Mutating a minibinder against the protein Q56419

The target is the protein with UniProt accession Q56419, or a domain of it: MEGRTLEEVQEEVFKRHGVLVPKKELEDLAKALEEAGLLLTEKVEARLKEEEEKLKRERPMRLAGLSYPEGEREARAFLEAFRASYPGEGEEARVLLMPHLEPSRVPEVYGAALAALEKTPPPERIYLVGVAHRPLKEKAAALPVPFQTPFGPALPDLPALQALDALLPFELFNTPLAFREEHSLELPLFFLKGRFPEARVLPLLVARRSPELGEALKVVLRDFPGLLVLAVDLSHVGPRFGDTPLTRTLAEEARRRDLGFLERLAEGEPEAALAFLGANPTRIDGVEVVASLLPLLRERKGKVLAHRLDLEAPTLSAVGAGTLVL

The starting binder is a helical protein of 104 residues: SMEEKIRELAEKLAKLAQELAELAAQGEDPEELEKKMEEFIKVVLELYELTKEMNNPEAEYWLEMTIELVWQFLEAFREGNVEDAVELLMYIAEAAEMLAEALS

A model of the two together, with the target as the first chain:
Amino acid sequence: MEGRTLEEVQEEVFKRHGVLVPKKELEDLAKALEEAGLLLTEKVEARLKEEEEKLKRERPMRLAGLSYPEGEREARAFLEAFRASYPGEGEEARVLLMPHLEPSRVPEVYGAALAALEKTPPPERIYLVGVAHRPLKEKAAALPVPFQTPFGPALPDLPALQALDALLPFELFNTPLAFREEHSLELPLFFLKGRFPEARVLPLLVARRSPELGEALKVVLRDFPGLLVLAVDLSHVGPRFGDTPLTRTLAEEARRRDLGFLERLAEGEPEAALAFLGANPTRIDGVEVVASLLPLLRERKGKVLAHRLDLEAPTLSAVGAGTLVL
Amino acid sequence: SMEEKIRELAEKLAKLAQELAELAAQGEDPEELEKKMEEFIKVVLELYELTKEMNNPEAEYWLEMTIELVWQFLEAFREGNVEDAVELLMYIAEAAEMLAEALS
Repeated sequence: MEGRTLEEVQEEVFKRHGVLVPKKELEDLAKALEEAGLLLTEKVEARLKEEEEKLKRERPMRLAGLSYPEGEREARAFLEAFRASYPGEGEEARVLLMPHLEPSRVPEVYGAALAALEKTPPPERIYLVGVAHRPLKEKAAALPVPFQTPFGPALPDLPALQALDALLPFELFNTPLAFREEHSLELPLFFLKGRFPEARVLPLLVARRSPELGEALKVVLRDFPGLLVLAVDLSHVGPRFGDTPLTRTLAEEARRRDLGFLERLAEGEPEAALAFLGANPTRIDGVEVVASLLPLLRERKGKVLAHRLDLEAPTLSAVGAGTLVL
Repeated sequence: SMEEKIRELAEKLAKLAQELAELAAQGEDPEELEKKMEEFIKVVLELYELTKEMNNPEAEYWLEMTIELVWQFLEAFREGNVEDAVELLMYIAEAAEMLAEALS
């Protein structure tokens, strides 16, 4: 469940594509702001500063009880149910591409990731690379603190993170608040920590293409071997994303674009995958991550294990999700 | 040019987001707030309609970030979550400024 009602989603689509702003909503906002008083901006700034200081020590769960169970036993059962939703066998991954979309919407895609992890020797560390959904001060960032999970804290690999920071032309530990609500790390981490409870983590976000990050990670991975995880979604189509309403033809096109992209990555040809998208315009969530990590993806062949274009009939929109092992 | 129009709208949007946050901090003029909100939404809609004309990956990134943040702001607004709405306006202003810079 996405945490929104059908009516709420429909109203949002109307607001984004309507020519008028509903007067009641403007009046409700004005009333709420008036009741809050003169210090609201300072209050928000103080709260953000306090939260930033807390994030320098740990990153708490934000989606427990919403996207996955809070209790460890229930979380364990949740993982098993997701694995069962994918009837296939996995393959060993040195690089895993997996989604960060709400797990209940694409259960077999997460199940395929779990199947790959079953075939993968437990790594000493996981390089978890997500997509920033808030502005970063730099092209990429990390947060070198424990991330809480139902399976216990995912501990940071501080030596590897420090080595990475030293190789970059910008400070890597630059935007703690961007991690506060970042589901592109939290959702995949739940699955990864559940399968590899002893692995340390490098929690990384990419905002914009950073060739420097890919070159630095290639060096760091040589000295600090581990599993590389690209936690990215695929096509974003329809009115929720500033596009025309989804049709059968557009959905088929989005599916073909997602699979064409993934298949070229599986051939070890990441530049060709990016060029394919330029010839077939689409909004793909993971483009900046792939474009940053080219040195780690070149000539690495693998297999697409799963794909779904998740249809949101009420919003006439869709999001693609896939699982790729390299 | 189309990119120049988008840059000007992005700069205007950043200014409006900052003004809305400041009006919220004052909390004394609901009619002015409503007027600014209507202007803000109009600029967002104009910017959205022009997005299909861009051929600049950096600008496309910041535009997509801006639009997504506006969507989240409208959610917070609808739920009466005033502190989150103000925080999102601050992020919107930052993203719109970066969009304008990408088109300079």

Every structure here is a prediction, and every verdict on binding is inferred from those structures, with nothing measured.

One part of the target's site is largely helical, with hydrophobic residues such as Leu6, Val13, Leu29 and Leu33 among charged ones such as Lys23 and Glu27. Another consists of arginine-rich loops carrying Arg134, Pro135, Arg208, Arg240 and Arg283. Each mutant is built from the best binder so far, called the template, and compared with it. All mutations are in the binder.

Q: Would lysine 42 to arginine, glutamine 72 to glutamate and glutamate 75 to aspartate together be a gain or a loss for binding?

A: A predicted gain, and this mutant becomes the template. In helix 2, Arg42 rests against target Thr5 and Leu6, where lysine had no lasting partner. In helix 3, Glu72 turns a hydrogen bond with target Arg134 into a salt bridge, and the previously idle position 75 pairs with target Arg240. Matching acids to arginines plausibly helps, though no single mutation can take the credit.

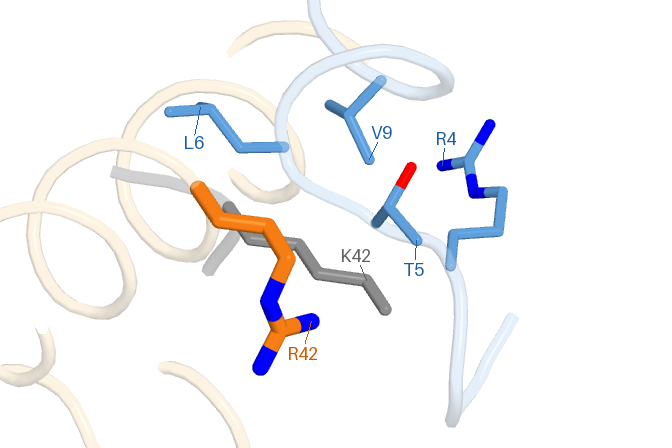
Lysine 42 to arginine, with the old side chain gray, the new one orange, and target Arg4, Thr5, Leu6 and Val9 blue. The close-ups each come from a single predicted structure, whose polar contacts are dashed; the text follows the consensus of the predictions, so the two can differ.

Q: Would glutamate 28 to serine, glutamate 34 to lysine and arginine 42 to lysine tighten or loosen the grip?

A: Loosen it, by prediction, so the template stays. Loop residue 28, previously free, grazes target Glu34. In helix 2, Lys34 trades a salt bridge with target Lys23 for one with Glu27, while Lys42 leaves target Thr5 and Leu6 for Val9 and the chain's first residues. Binder Ile41 and Leu45 lose some packing. These contacts do not single out a cause.

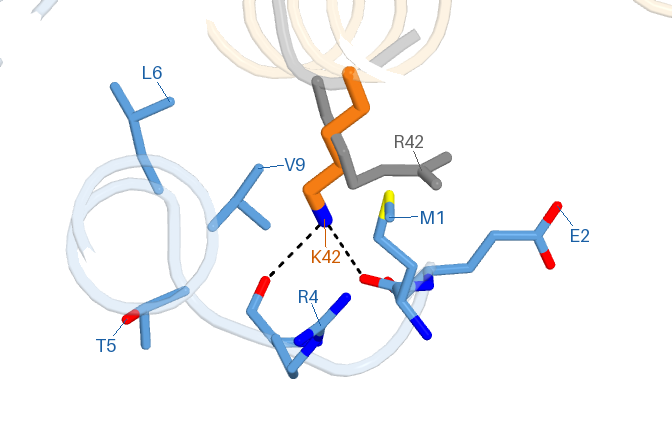
Arginine 42 to lysine, beside target Met1, Glu2, Arg4, Thr5, Leu6 and Val9.

Q: Relative to the template, is the mutant with glutamate 38 to isoleucine and lysine 52 to arginine a tighter or a looser binder?

A: Far looser in the model, and it is dropped. Ile38 in helix 2 gives up a salt bridge with target Lys23 and spreads from Leu6 onto Arg4, Thr5 and Val9. Loop residue 52 keeps its bridge to target Asp243. Binder Met37 and Ile41 lose target Leu29 and Val21, respectively, suggesting that helix 2 sits less well.

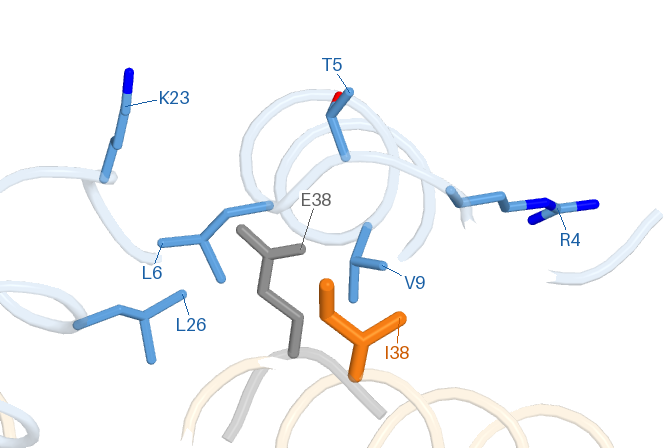
Glutamate 38 to isoleucine, with target residues including Leu6, Val9 and Lys23.

Q: Do alanine 25 to glycine and methionine 98 to arginine hurt or help binding?

A: They help predicted binding greatly, and both enter the template. In helix 1, Ala25 brushed target Leu38, and glycine lightly meets Gly37 through Leu39. In helix 4, Arg98 hydrogen-bonds to the backbone of target Leu136, where methionine held nothing. That bond may outweigh repulsion from nearby target Arg208, but the two mutations are not tested apart.

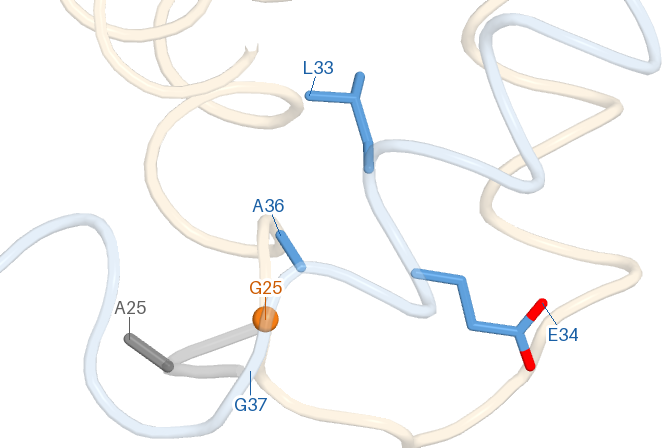
Alanine 25 to glycine near target Leu33, Glu34, Ala36 and Gly37, with the old binder laid onto the new pose.

Q: Would tryptophan 71 to aspartate with arginine 98 to glutamate be a gain or a loss?

A: A computed loss, and neither is kept. Trp71 in helix 3 lies against target Val19 and Arg240 and bonds to the latter's backbone, whereas aspartate offers only a salt bridge to Arg240. Glu98 lets go of target Leu136. The added charge pair apparently cannot replace the packing and backbone bonds.

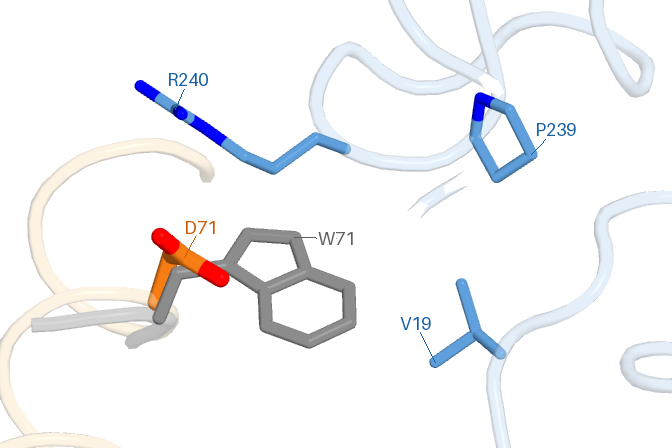
Tryptophan 71 to aspartate, beside target Val19, Pro239 and Arg240.

Q: Would methionine 37 to leucine with lysine 52 to arginine tighten or loosen the grip?

A: Loosen it, the model says, so the template stands. Leu37 in helix 2 keeps target Leu29 and adds Ala30 and Leu33. Arg52, however, leaves target Asp243 and sits near the positive Arg4, while binder Glu38 and Ile41 lose contacts. The cost may lie in this wider rearrangement.

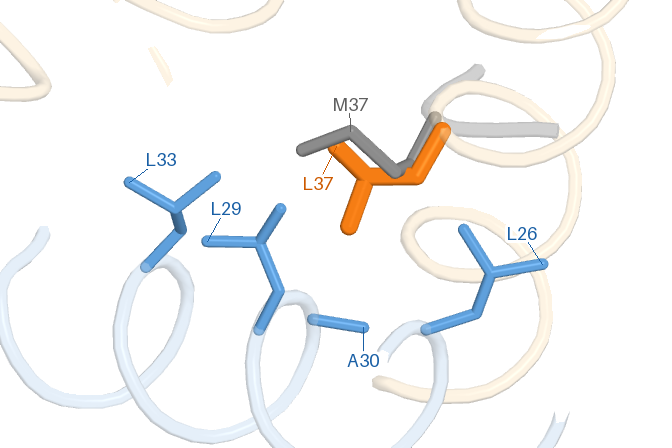
Methionine 37 to leucine, among target Leu26, Leu29, Ala30 and Leu33.

Q: Is the mutant pairing glutamate 28 to serine with methionine 37 to leucine tighter or looser than the template?

A: Neither. Predicted affinity is about the same, and the template stays. Ser28 gains only a glancing contact with target Glu34, and Leu37 adds target Ala30 to Leu29. Leucine seems an acceptable substitute on this hydrophobic patch, without evident advantage.

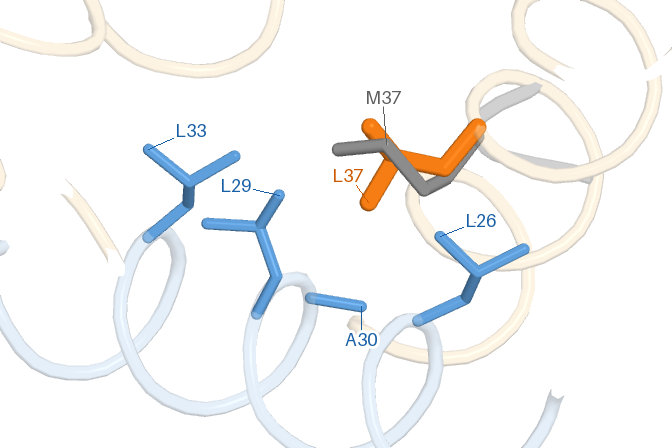
Methionine 37 to leucine in this mutant, with target Leu26, Leu29, Ala30 and Leu33.

Q: Do valine 44 to phenylalanine and glutamate 64 to glutamine hurt or help?

A: They help slightly, as computed, and both are carried forward. Position 44 in helix 2 has no stable target contact before or after. In helix 3, Gln64 replaces a salt bridge to target Arg283 with faint contacts to Phe241 and Arg283, and binder Glu68 also loses its bridge to that arginine. The contacts do not readily explain the gain.

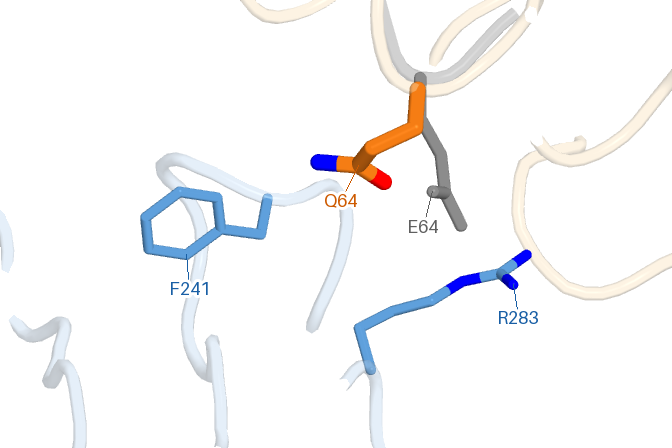
Glutamate 64 to glutamine, beside target Phe241 and Arg283.

Q: Would arginine 42 to serine be a gain or a loss?

A: Neither one, by prediction, so Arg42 remains. Serine keeps target Leu6 but no longer reaches Thr5 or Val9. A long, positive side chain therefore seems dispensable here.

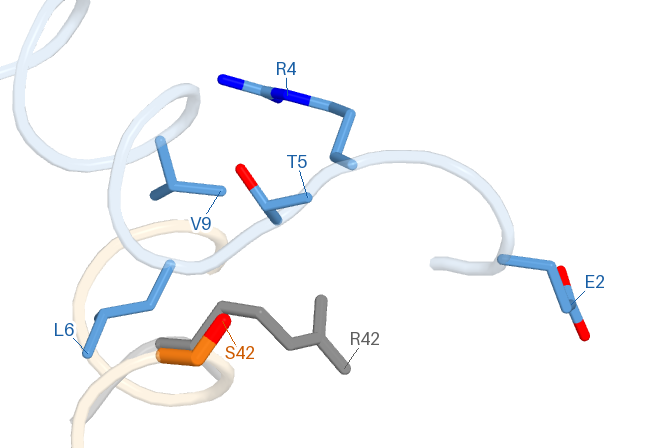
Arginine 42 to serine, near target Glu2, Arg4, Thr5, Leu6 and Val9.

Q: Would lysine 52 to arginine with leucine 88 to methionine tighten or loosen the grip?

A: Neither is expected, and the template is unchanged. Arg52 loses the bridge to target Asp243 and approaches the like-charged Arg16. In helix 4, Met88 settles against target Arg134, which leucine only skimmed. The effects may cancel, or both may be small.

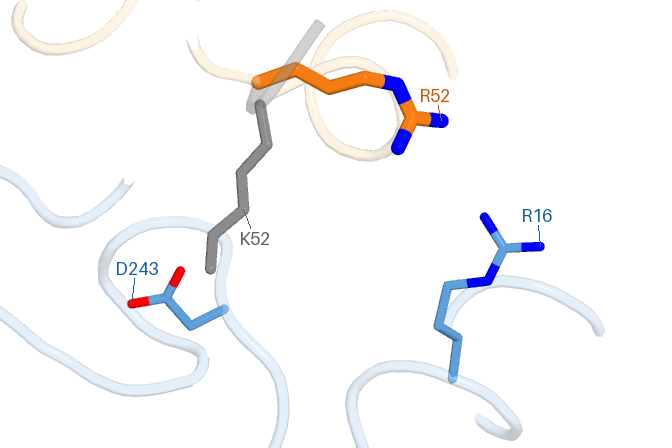
Lysine 52 to arginine, with target Arg16 and Asp243.

Q: Is the mutant with glutamine 26 to aspartate and leucine 88 to methionine a tighter or a looser binder?

A: Neither. Its modelled affinity roughly matches the template's, and it is set aside. Position 26 in helix 1 holds no target residue either way. Met88 again leans on target Arg134, but binder Leu69 loses that contact, so one may simply replace the other.

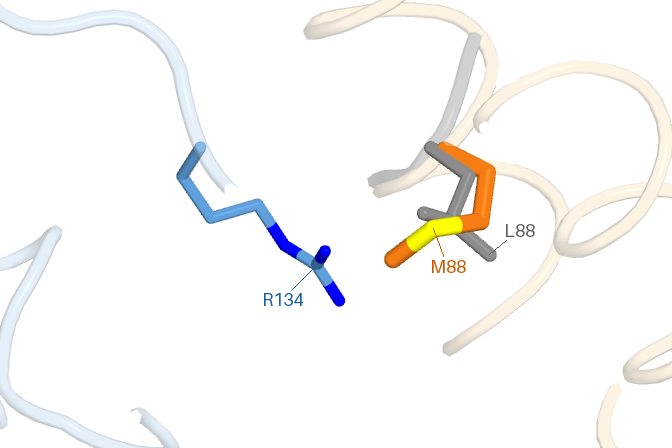
Leucine 88 to methionine, beside target Arg134.

Q: Does glutamate 34 to lysine alone hurt or help?

A: It helps slightly in the prediction and joins the template. Glutamate sat close to target Glu27, acid against acid, and lysine forms a salt bridge there instead, which probably explains the gain. The same mutation was part of an earlier losing trio, so a group's result need not apply to each member.

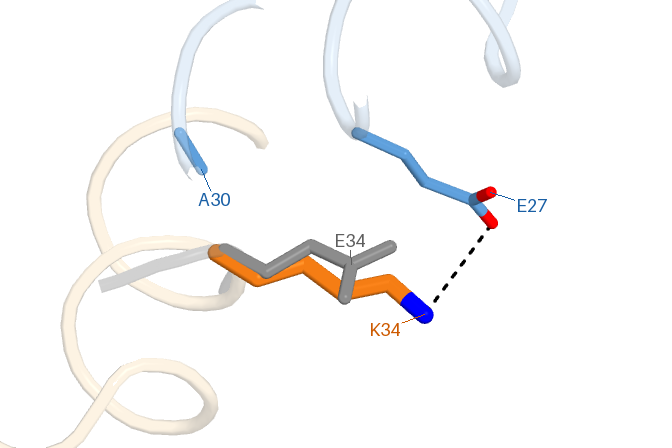
Glutamate 34 to lysine, beside target Glu27 and Ala30.

Q: Would alanine 95 to valine be a gain or a loss?

A: Neither one, as computed, and alanine stays. Valine reaches from helix 4 to target Pro135, which alanine does not hold. Losses elsewhere, including binder Asp84's bridge to target Arg47, may offset this.

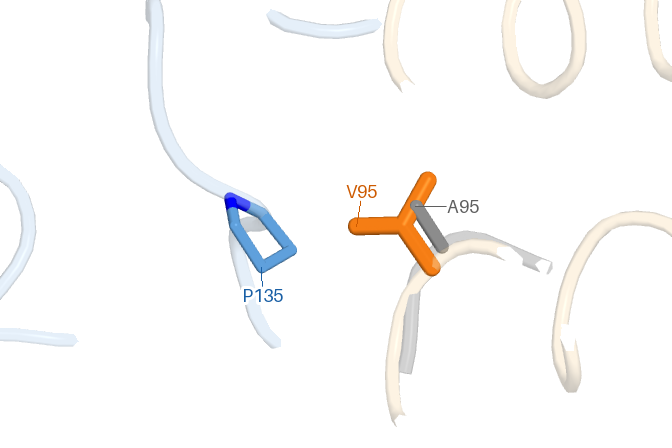
Alanine 95 to valine, beside target Pro135.

Q: Would aspartate 75 to glycine, aspartate 84 to tyrosine and tyrosine 91 to glutamate tighten or loosen the grip?

A: Loosen it greatly, by prediction, and the mutant is discarded. Asp75 and Asp84 bridged to target Arg240 and Arg47, while Tyr91 in helix 4 covered target Arg134 and Pro135. The binder now docks differently, with the new residues just grazing target Met1, Arg4 and Leu6. Removing these anchors together probably undoes the original pose.

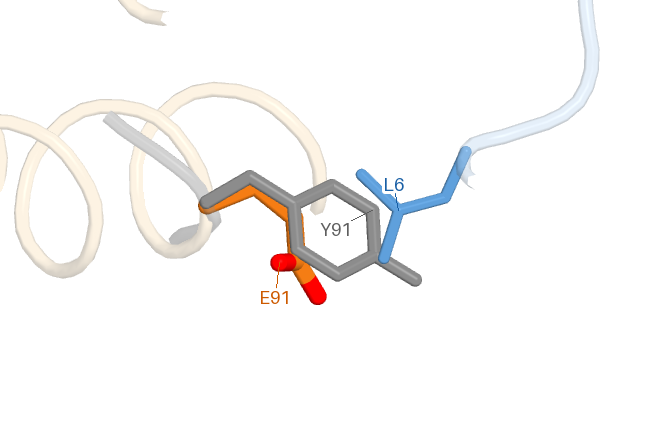
Tyrosine 91 to glutamate near target Leu6, with the old binder laid onto the new pose.

The best design carries Gly25, Lys34, Arg42, Phe44, Gln64, Glu72, Asp75 and Arg98. Its interface is modelled with confidence, and it is predicted to bind far better than the start: SMEEKIRELAEKLAKLAQELAELAGQGEDPEELKKKMEEFIRVFLELYELTKEMNNPEAEYWLQMTIELVWEFLDAFREGNVEDAVELLMYIAEAAERLAEALS

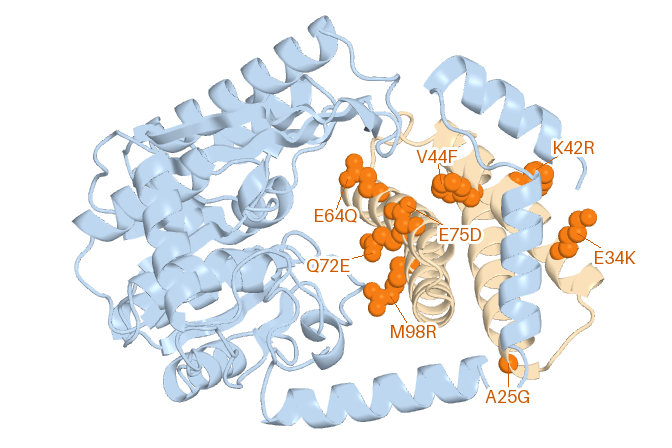
The final complex, with the target pale blue, the binder pale orange and side chains that differ from the start as orange spheres.

The predictions favor binder acids facing the target's arginines: Glu72 at Arg134, Asp75 at Arg240, and Asp84 and Glu87 at Arg47. They favor lysine at binder position 34, opposite target Glu27, and the pairing of a tiny Gly25 with Arg98, which bonds to target backbone. Hydrophobic Met37, Ile41 and Leu45 on the binder cover the target's helical patch, while aromatic Trp71 and Tyr91 lie on its loops.

They disfavor combinations that swap those aromatics for acids or disturb helix 2's packing. Extra bulk at binder positions 88 and 95 shows no computed benefit, and not every salt bridge needs keeping, since neutral glutamine serves at position 64.